A nanobody against bacterial acyl carrier protein, one swap at a time

The starting design was a 122-residue nanobody, modelled with its three CDR loops and part of its framework against a largely helical, acidic face of bacterial acyl carrier protein. All structures and binding effects described here were computed, not measured.

Target sequence: MEEREIREKVARVVKEKLGVEDDKIVDSAEYVKDLGADSLALVDIAMALEDEFGVKIPDEDINKITTIGATISYIKEHLG

Starting nanobody: DVQLVESGGGLVQPGGSLRLSCAASGRTSGIYVYGWFRQAPGKEREFIGAITWRGDRAYYALSEKGRFTISRDNSKNTLYLQMNSLRPEDTAVYYCAARVKLELEGRHQEYWGQGTLVTVSS

The predicted pose of the binder on its target:
Amino acid sequence: MEEREIREKVARVVKEKLGVEDDKIVDSAEYVKDLGADSLALVDIAMALEDEFGVKIPDEDINKITTIGATISYIKEHLG
Amino acid sequence: DVQLVESGGGLVQPGGSLRLSCAASGRTSGIYVYGWFRQAPGKEREFIGAITWRGDRAYYALSEKGRFTISRDNSKNTLYLQMNSLRPEDTAVYYCAARVKLELEGRHQEYWGQGTLVTVSS
């Protein structure tokens, strides 16, 4: 899967779950600090990403997907 | 708005079991995910796990080797946390939370209960 397609799908999930606009979804954006994510938002996003890409995101890896860019890198690494 | 009320906390001996409940009321039709958290004295709040509103998928962030189970009764708007093989380090205030999609605004809101105390001590 090309990185552009991964970015489009991640952006769609993030917009749906956080209600943010496209111009705020940049690689350096932190879900909590920049995009207004609350306590459940990262877990909700992680579950949606698992469904979207067919990957697994273990408990311990949630702390690794704190920005848009980190999320994209994680998915690229774990696509099977 | 949504109100969440935890119950079922109390004093339990090490090795015991306890089932916590979280009753959701108010505008619950927009709830799409629930979660359980806990906060021990002097520590930061810790995520335990989450479940979808249908109850068809649960995700556990706390590594407890299968001691805790989250479930939900859709017909009662009630979330459960089954805790087995309890240890003194499980002593904490336990909170439930819910995320709601606000249909009129397309926005999301997180709601929290007031907590229920679980004390594990001999």

Residues are numbered sequentially along each chain, not by an antibody scheme. At the centre, the binder's V33, F37, F47 and A50 covered a mostly nonpolar patch formed by the target's S39, L40 and V43. On one side, T52, R57 and Y59 of CDR2 gathered around target M47, with R57 also forming salt bridges to target E50 and D51. On the other, R99 of CDR3 paired with target D38 and D44, while H108 reached target E16 and K17, and E110 lay close to target D38. From CDR1, Y32 hydrogen-bonded to target D44.

In the H108Y candidate, the predicted interaction with the target was greatly strengthened. The CDR3 histidine had rested on target K17 and hydrogen-bonded to the backbone of E16 and K17. Tyrosine lay against both residues and hydrogen-bonded to K17, so its larger ring may have covered this edge more fully. Elsewhere, binder V33 gained contact with target D44, while the binder's Y32, F47 and Y59 lost some packing. This became the best design so far.

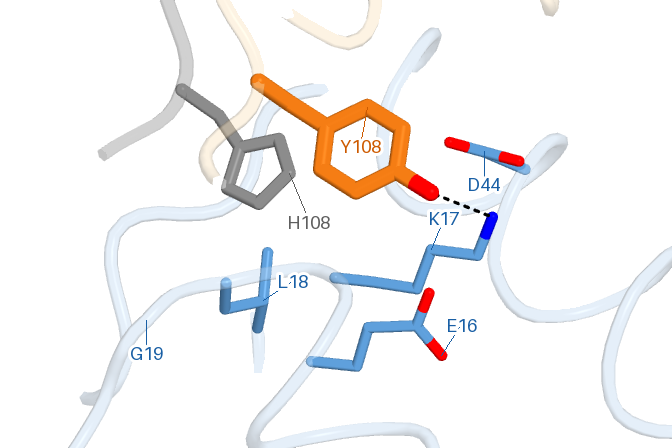
H108Y, with the old side chain in gray, the new one in orange, and target E16, K17, L18, G19 and D44 in blue. Dashes in these pictures mark polar contacts in a single prediction; only those that persist from model to model count as bonds in the text.

When A50Y was introduced into that design, predicted binding declined sharply. The alanine's methyl group, in CDR2, had sat directly against target V43, and with tyrosine the complex could not be placed reliably. There was probably no room for a ring where the surfaces met so closely.

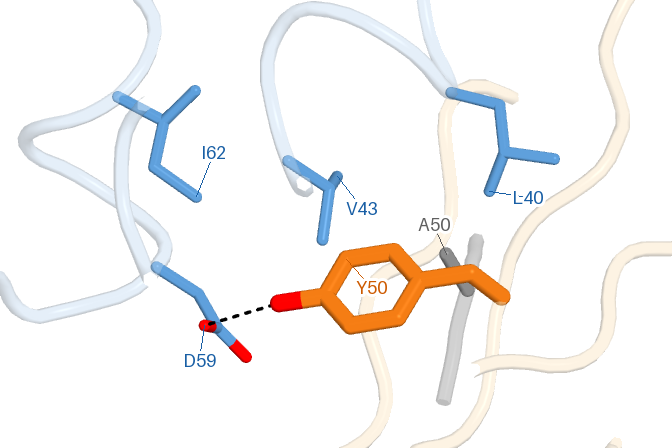
A50Y, shown with target L40, V43, D59 and I62.

Per the model, W53F probably did not alter affinity for the target. Neither aromatic side chain made a lasting contact from this CDR2 position, which would explain the indifference. Other contacts shifted, including a new salt bridge from binder R57 to target D59, but without net benefit, and tryptophan stayed.

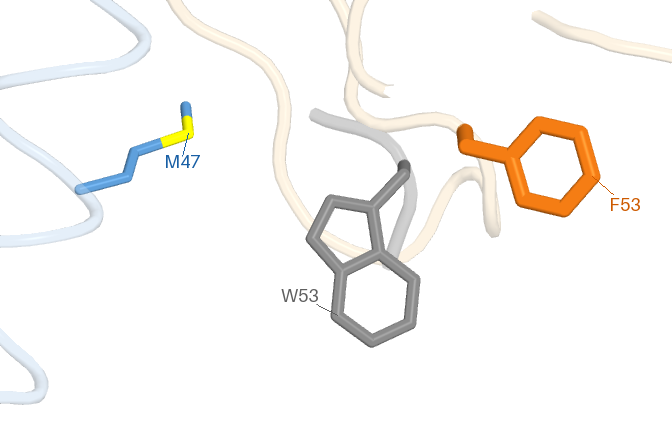
W53F, shown with target M47.

In the Y32W candidate, the modelled interaction was preserved. In the best design so far, this CDR1 tyrosine only grazed target K17, D44 and M47, and tryptophan did the same. The extra ring surface apparently found nothing to cover, and the swap was not kept.

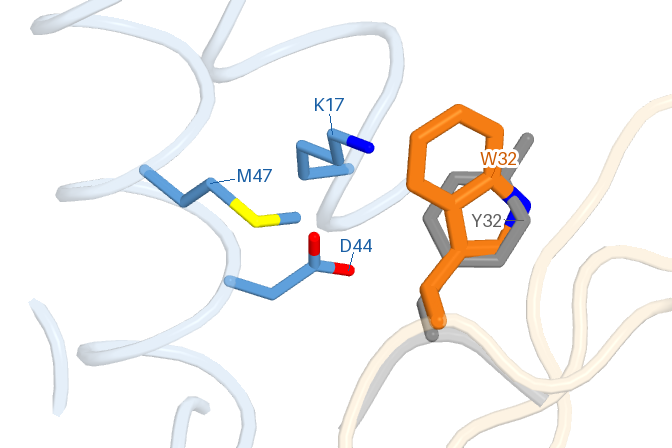
Y32W, with target K17, D44 and M47.

With R99Y introduced, predicted binding fell steeply. The CDR3 arginine had lain along target L40, A41 and D44, forming a salt bridge with D44 and a hydrogen bond to the K17 backbone. The tyrosine variant gave no dependable binding geometry. A rigid, neutral ring presumably could not replace a flexible chain ending in a positive charge.

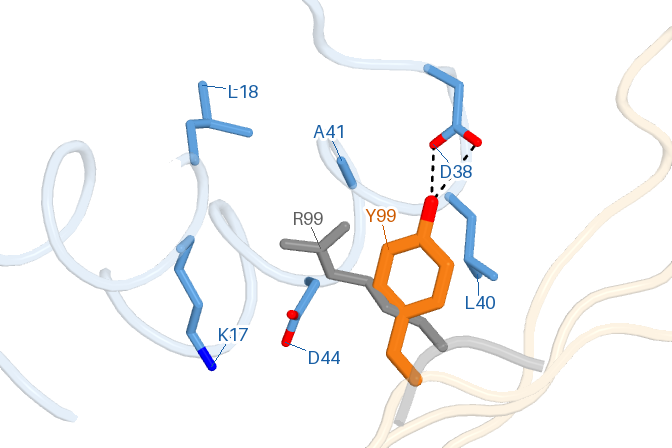
R99Y among target K17, L18, D38, L40, A41 and D44.

According to the model, R57H probably lowered affinity a great deal. From CDR2, arginine had reached target E50 for a salt bridge and the I57 backbone for a hydrogen bond. Histidine, shorter and mostly uncharged, merely brushed target D59. Although binder R99 gained a salt bridge to target D38, the binder's A50 lost target V43, and its Y59 and Y60 lost target D59, suggesting that this whole flank had loosened.

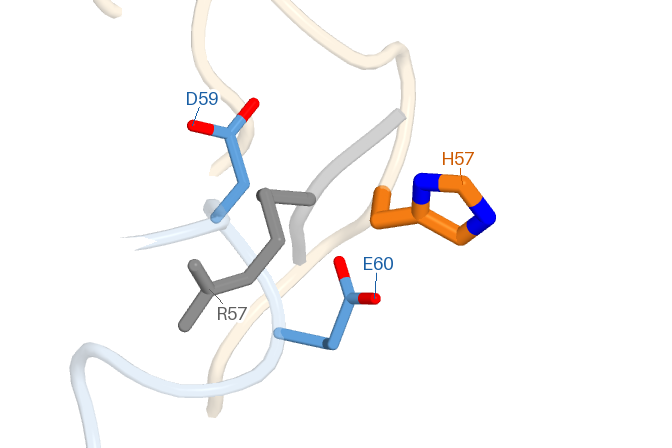
R57H with target D59 and E60, the old binder laid onto the new pose.

In the Y32D candidate, the predicted interaction was essentially unchanged. Where tyrosine had only skimmed the surface, aspartate formed a salt bridge with target K17, but it also sat near the like charge of target D44, against which binder R99 no longer packed. Attraction and repulsion may have cancelled, and Y32 remained.

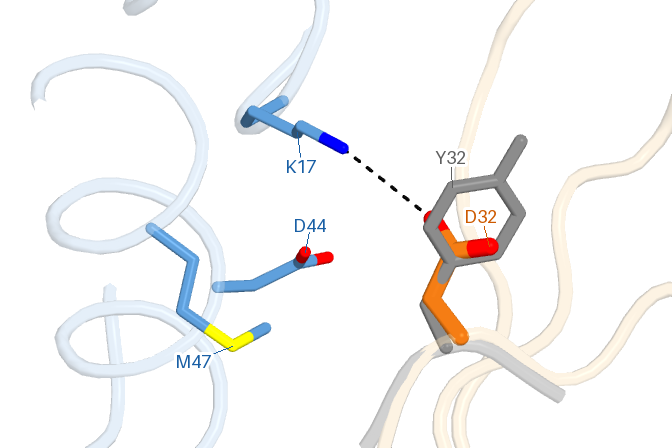
Y32D, with target K17, D44 and M47.

When K101Y was introduced, computed binding held steady. The CDR3 lysine's salt bridge to target E16 disappeared, and tyrosine found no stable partner. Either that bridge was worth little, as is common for exposed ion pairs, or contacts gained by the binder's F47 and R57 made up for it. The swap was not carried forward.

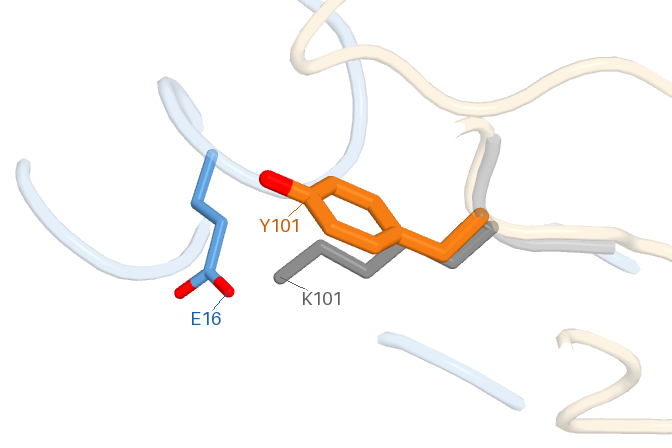
K101Y, shown with target E16.

The model indicated that R99Q probably cut affinity severely. Glutamine can donate hydrogen bonds, but it lacks the length and charge with which arginine engaged target D44 and the K17 backbone, and no trustworthy pose emerged. Taken with R99Y, this suggested that hydrogen-bonding ability alone was not enough here.

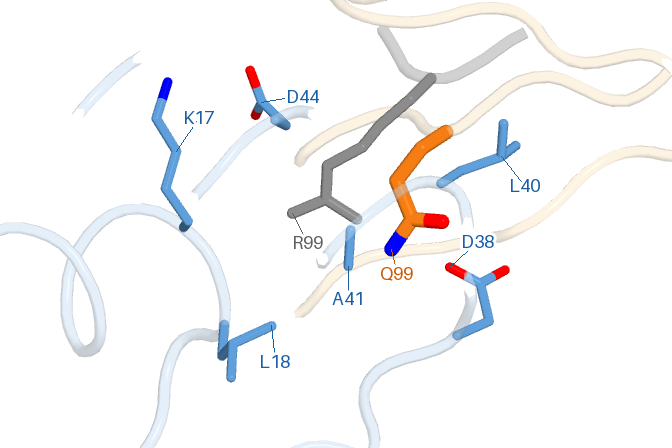
R99Q among target K17, L18, D38, L40, A41 and D44.

In the K101R candidate, the modelled interaction was maintained. Arginine kept the salt bridge to target E16, and the binder's F47 and R57 gained the same contacts as with K101Y. Since the result was alike with or without the bridge, charge here seemed to matter little. Lysine stayed.

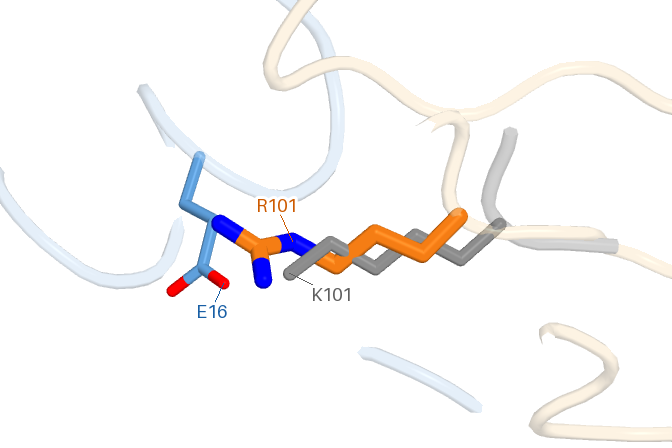
K101R, shown with target E16.

On introducing A50W, predicted binding dropped far below that of the best design so far. Alanine had fitted against target V43, whereas the tryptophan variant had no convincing placement on the target. As with tyrosine, the likeliest reading was that a bulky ring held the surfaces apart.

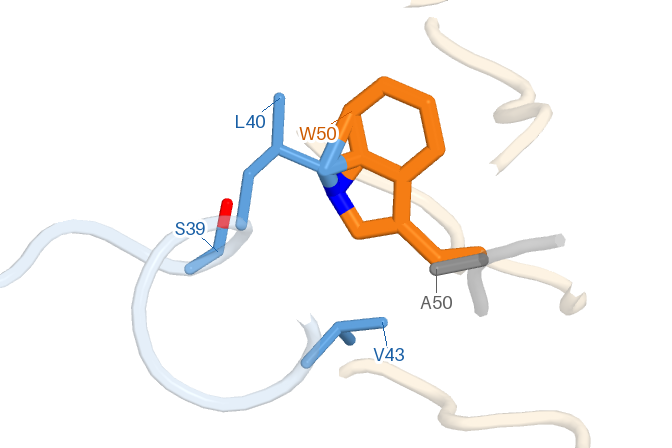
A50W, with target S39, L40 and V43.

Per the model, G35I probably reduced affinity by a wide margin. This glycine at the end of CDR1 made only glancing contact with target L40, which might look like a gap to fill. Yet the isoleucine variant could not be positioned with confidence, so the target's leucine may have needed that space itself.

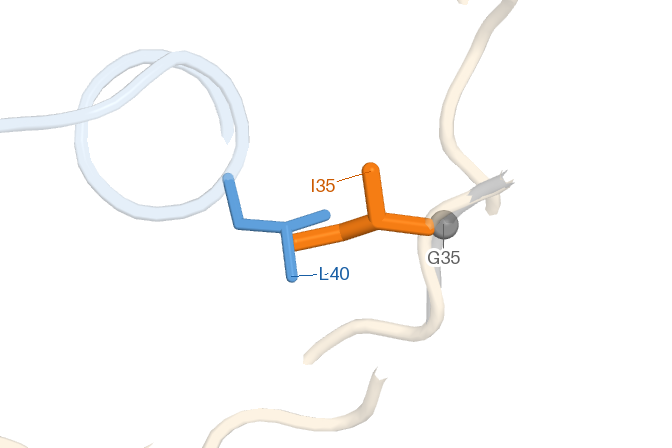
G35I with target L40, the variant laid onto the earlier design's pose.

In the Y59T candidate, the predicted interaction was preserved. The CDR2 tyrosine had leaned on target V43, D59 and I62. Threonine kept V43, gave up I62, picked up M47 and hydrogen-bonded to D59, while the binder's F47 and R57 added packing nearby. It looked like an even exchange, and tyrosine was retained.

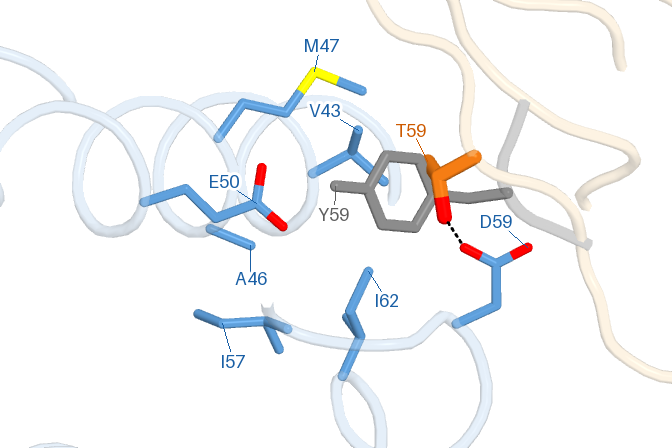
Y59T, with target V43, A46, M47, E50, I57, D59 and I62.

When G35V was introduced, computed binding declined heavily. Valine is smaller than isoleucine, but it too left the pose unresolved where glycine had sat lightly beside target L40. Even a modest branched side chain seemed to crowd this spot.

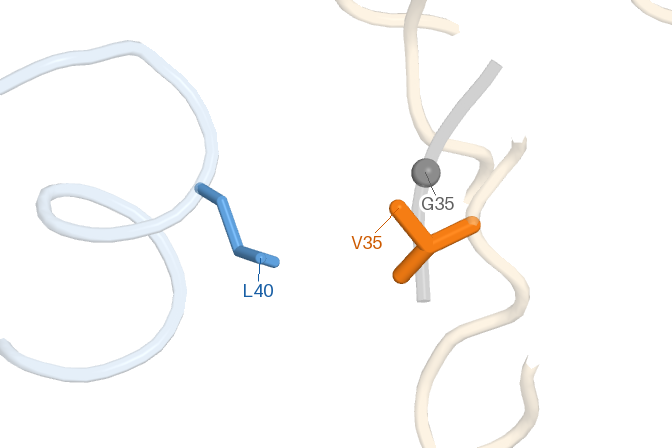
G35V, shown with target L40.

By the model's estimate, A58I probably left affinity where it was. Alanine and isoleucine alike scarcely reached target D59 from this CDR2 position, so the added bulk presumably went unused. Binder F47 regained contact with target V43, but the swap was not kept.

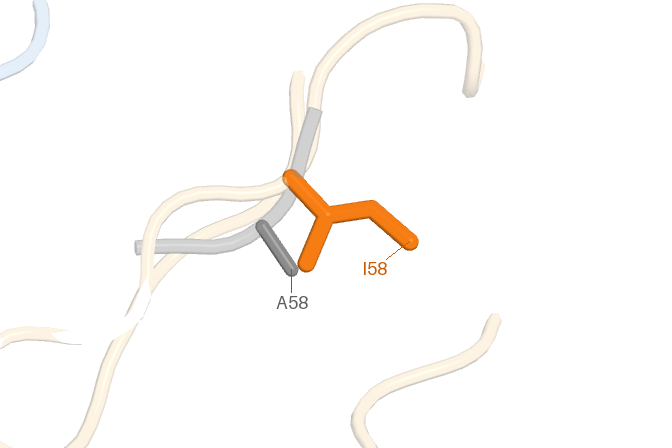
A58I, with no target residue close enough to be drawn.

In the T52N candidate, the predicted interaction was strengthened. Threonine and asparagine both rested against target M47 from CDR2. Binder R57 now lay against that methionine too, while binder E110 lost its packing on target L40. Asparagine may have let the loop settle better, but the same shifts had accompanied W53F without benefit, so the contacts did not really explain the gain. T52N joined H108Y in the best design so far.

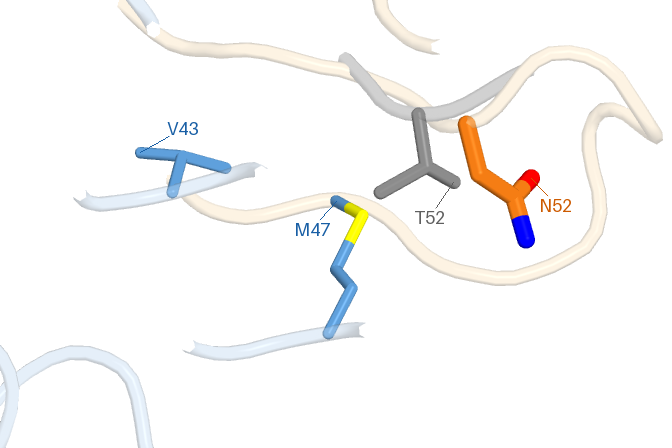
T52N, with target V43 and M47.

When G35F was added to that design, predicted binding fell markedly. Unlike glycine, phenylalanine pressed against target L40, and the binder's Y32, Y59 and Y60 gained contacts. However, binder V33 came away from target L40 and D44, and binder R57 from target M47. The ring seemed to win its contact by disturbing the surrounding fit, consistent with the crowding inferred for valine and isoleucine.

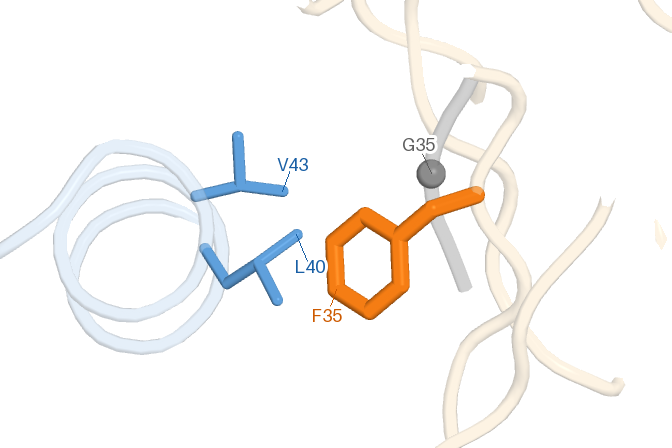
G35F, with target L40 and V43.

Per the model, R57W probably lowered affinity drastically. In the best design so far, arginine lay across target M47, formed salt bridges with E50 and D59, and hydrogen-bonded to the I57 backbone. Tryptophan yielded no reliable complex. As with histidine, a ring apparently could not supply the reach and positive charge that suited this acidic patch.

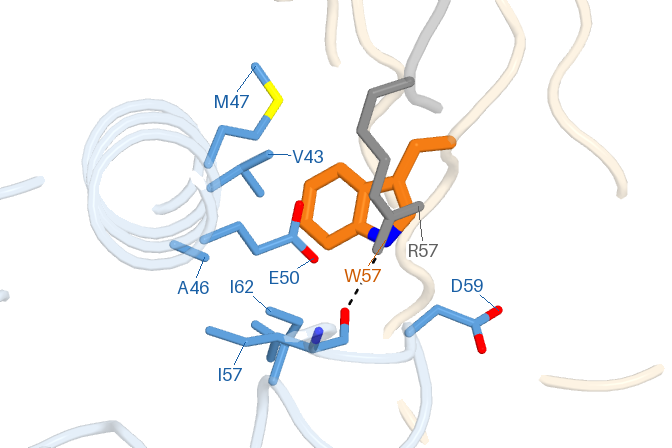
R57W, with target V43, A46, M47, E50, I57, D59 and I62.

In the E110N candidate, the modelled interaction was strengthened. The CDR3 glutamate had touched target D38 and S39 and hydrogen-bonded to S39 and the backbone of S39 and L40, but it held a negative charge beside D38. Asparagine gave up those contacts and hydrogen-bonded to D38 instead, while binder V33 lost contact with target L40. Relief of the repulsion probably outweighed the losses, and the swap was kept.

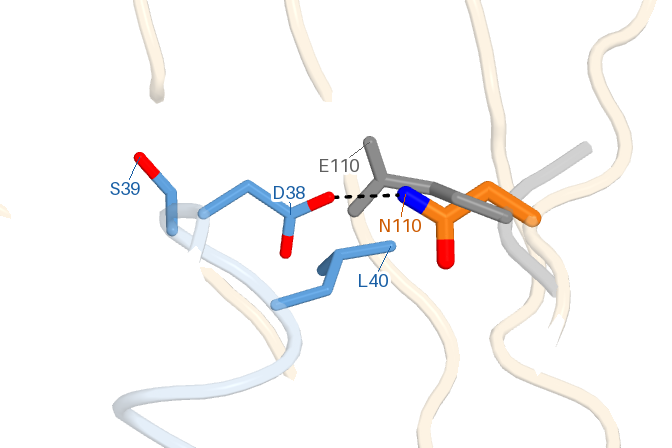
E110N, with target D38, S39 and L40.

The best design overall carried H108Y, T52N and E110N. It was predicted to bind far better than the start, and its interface was modelled with confidence.

Final nanobody: DVQLVESGGGLVQPGGSLRLSCAASGRTSGIYVYGWFRQAPGKEREFIGAINWRGDRAYYALSEKGRFTISRDNSKNTLYLQMNSLRPEDTAVYYCAARVKLELEGRYQNYWGQGTLVTVSS

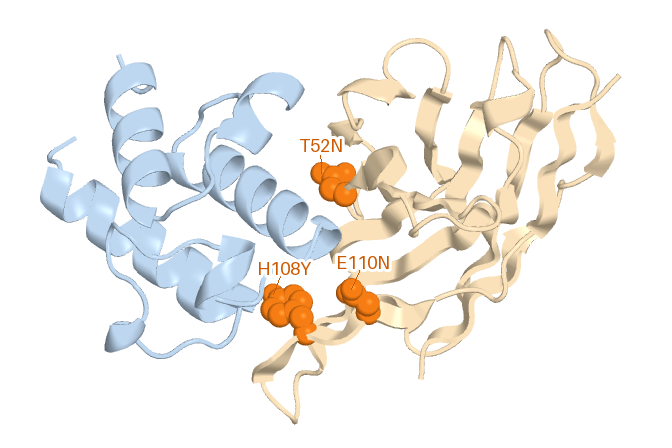
The whole final complex, with the target in pale blue, the binder in pale orange and the side chains that differ from the start as orange spheres.

For this target, the predictions favored a close-fitting nonpolar centre flanked by arginines. The binder's F37 and F47 covered the target's S39, L40 and V43, with glycine preferred at binder position 35 and alanine at 50. Every larger residue tried at those two positions fared much worse. Binder R99, facing target D44, and binder R57, facing target E50 and D59, appeared to anchor the flanks, and neither tolerated the replacements tried.

Around that core, the predictions preferred tyrosine at binder position 108 against target E16 and K17, asparagine at 52 near target M47, and a neutral hydrogen-bonding asparagine at 110 beside target D38. Binder positions 32, 53, 58, 59 and 101 accepted the swaps tried without gain. The things to avoid, by these predictions, were bulk over target L40 and V43 from positions 35 and 50, the loss of either anchoring arginine, and a negative charge next to target D38.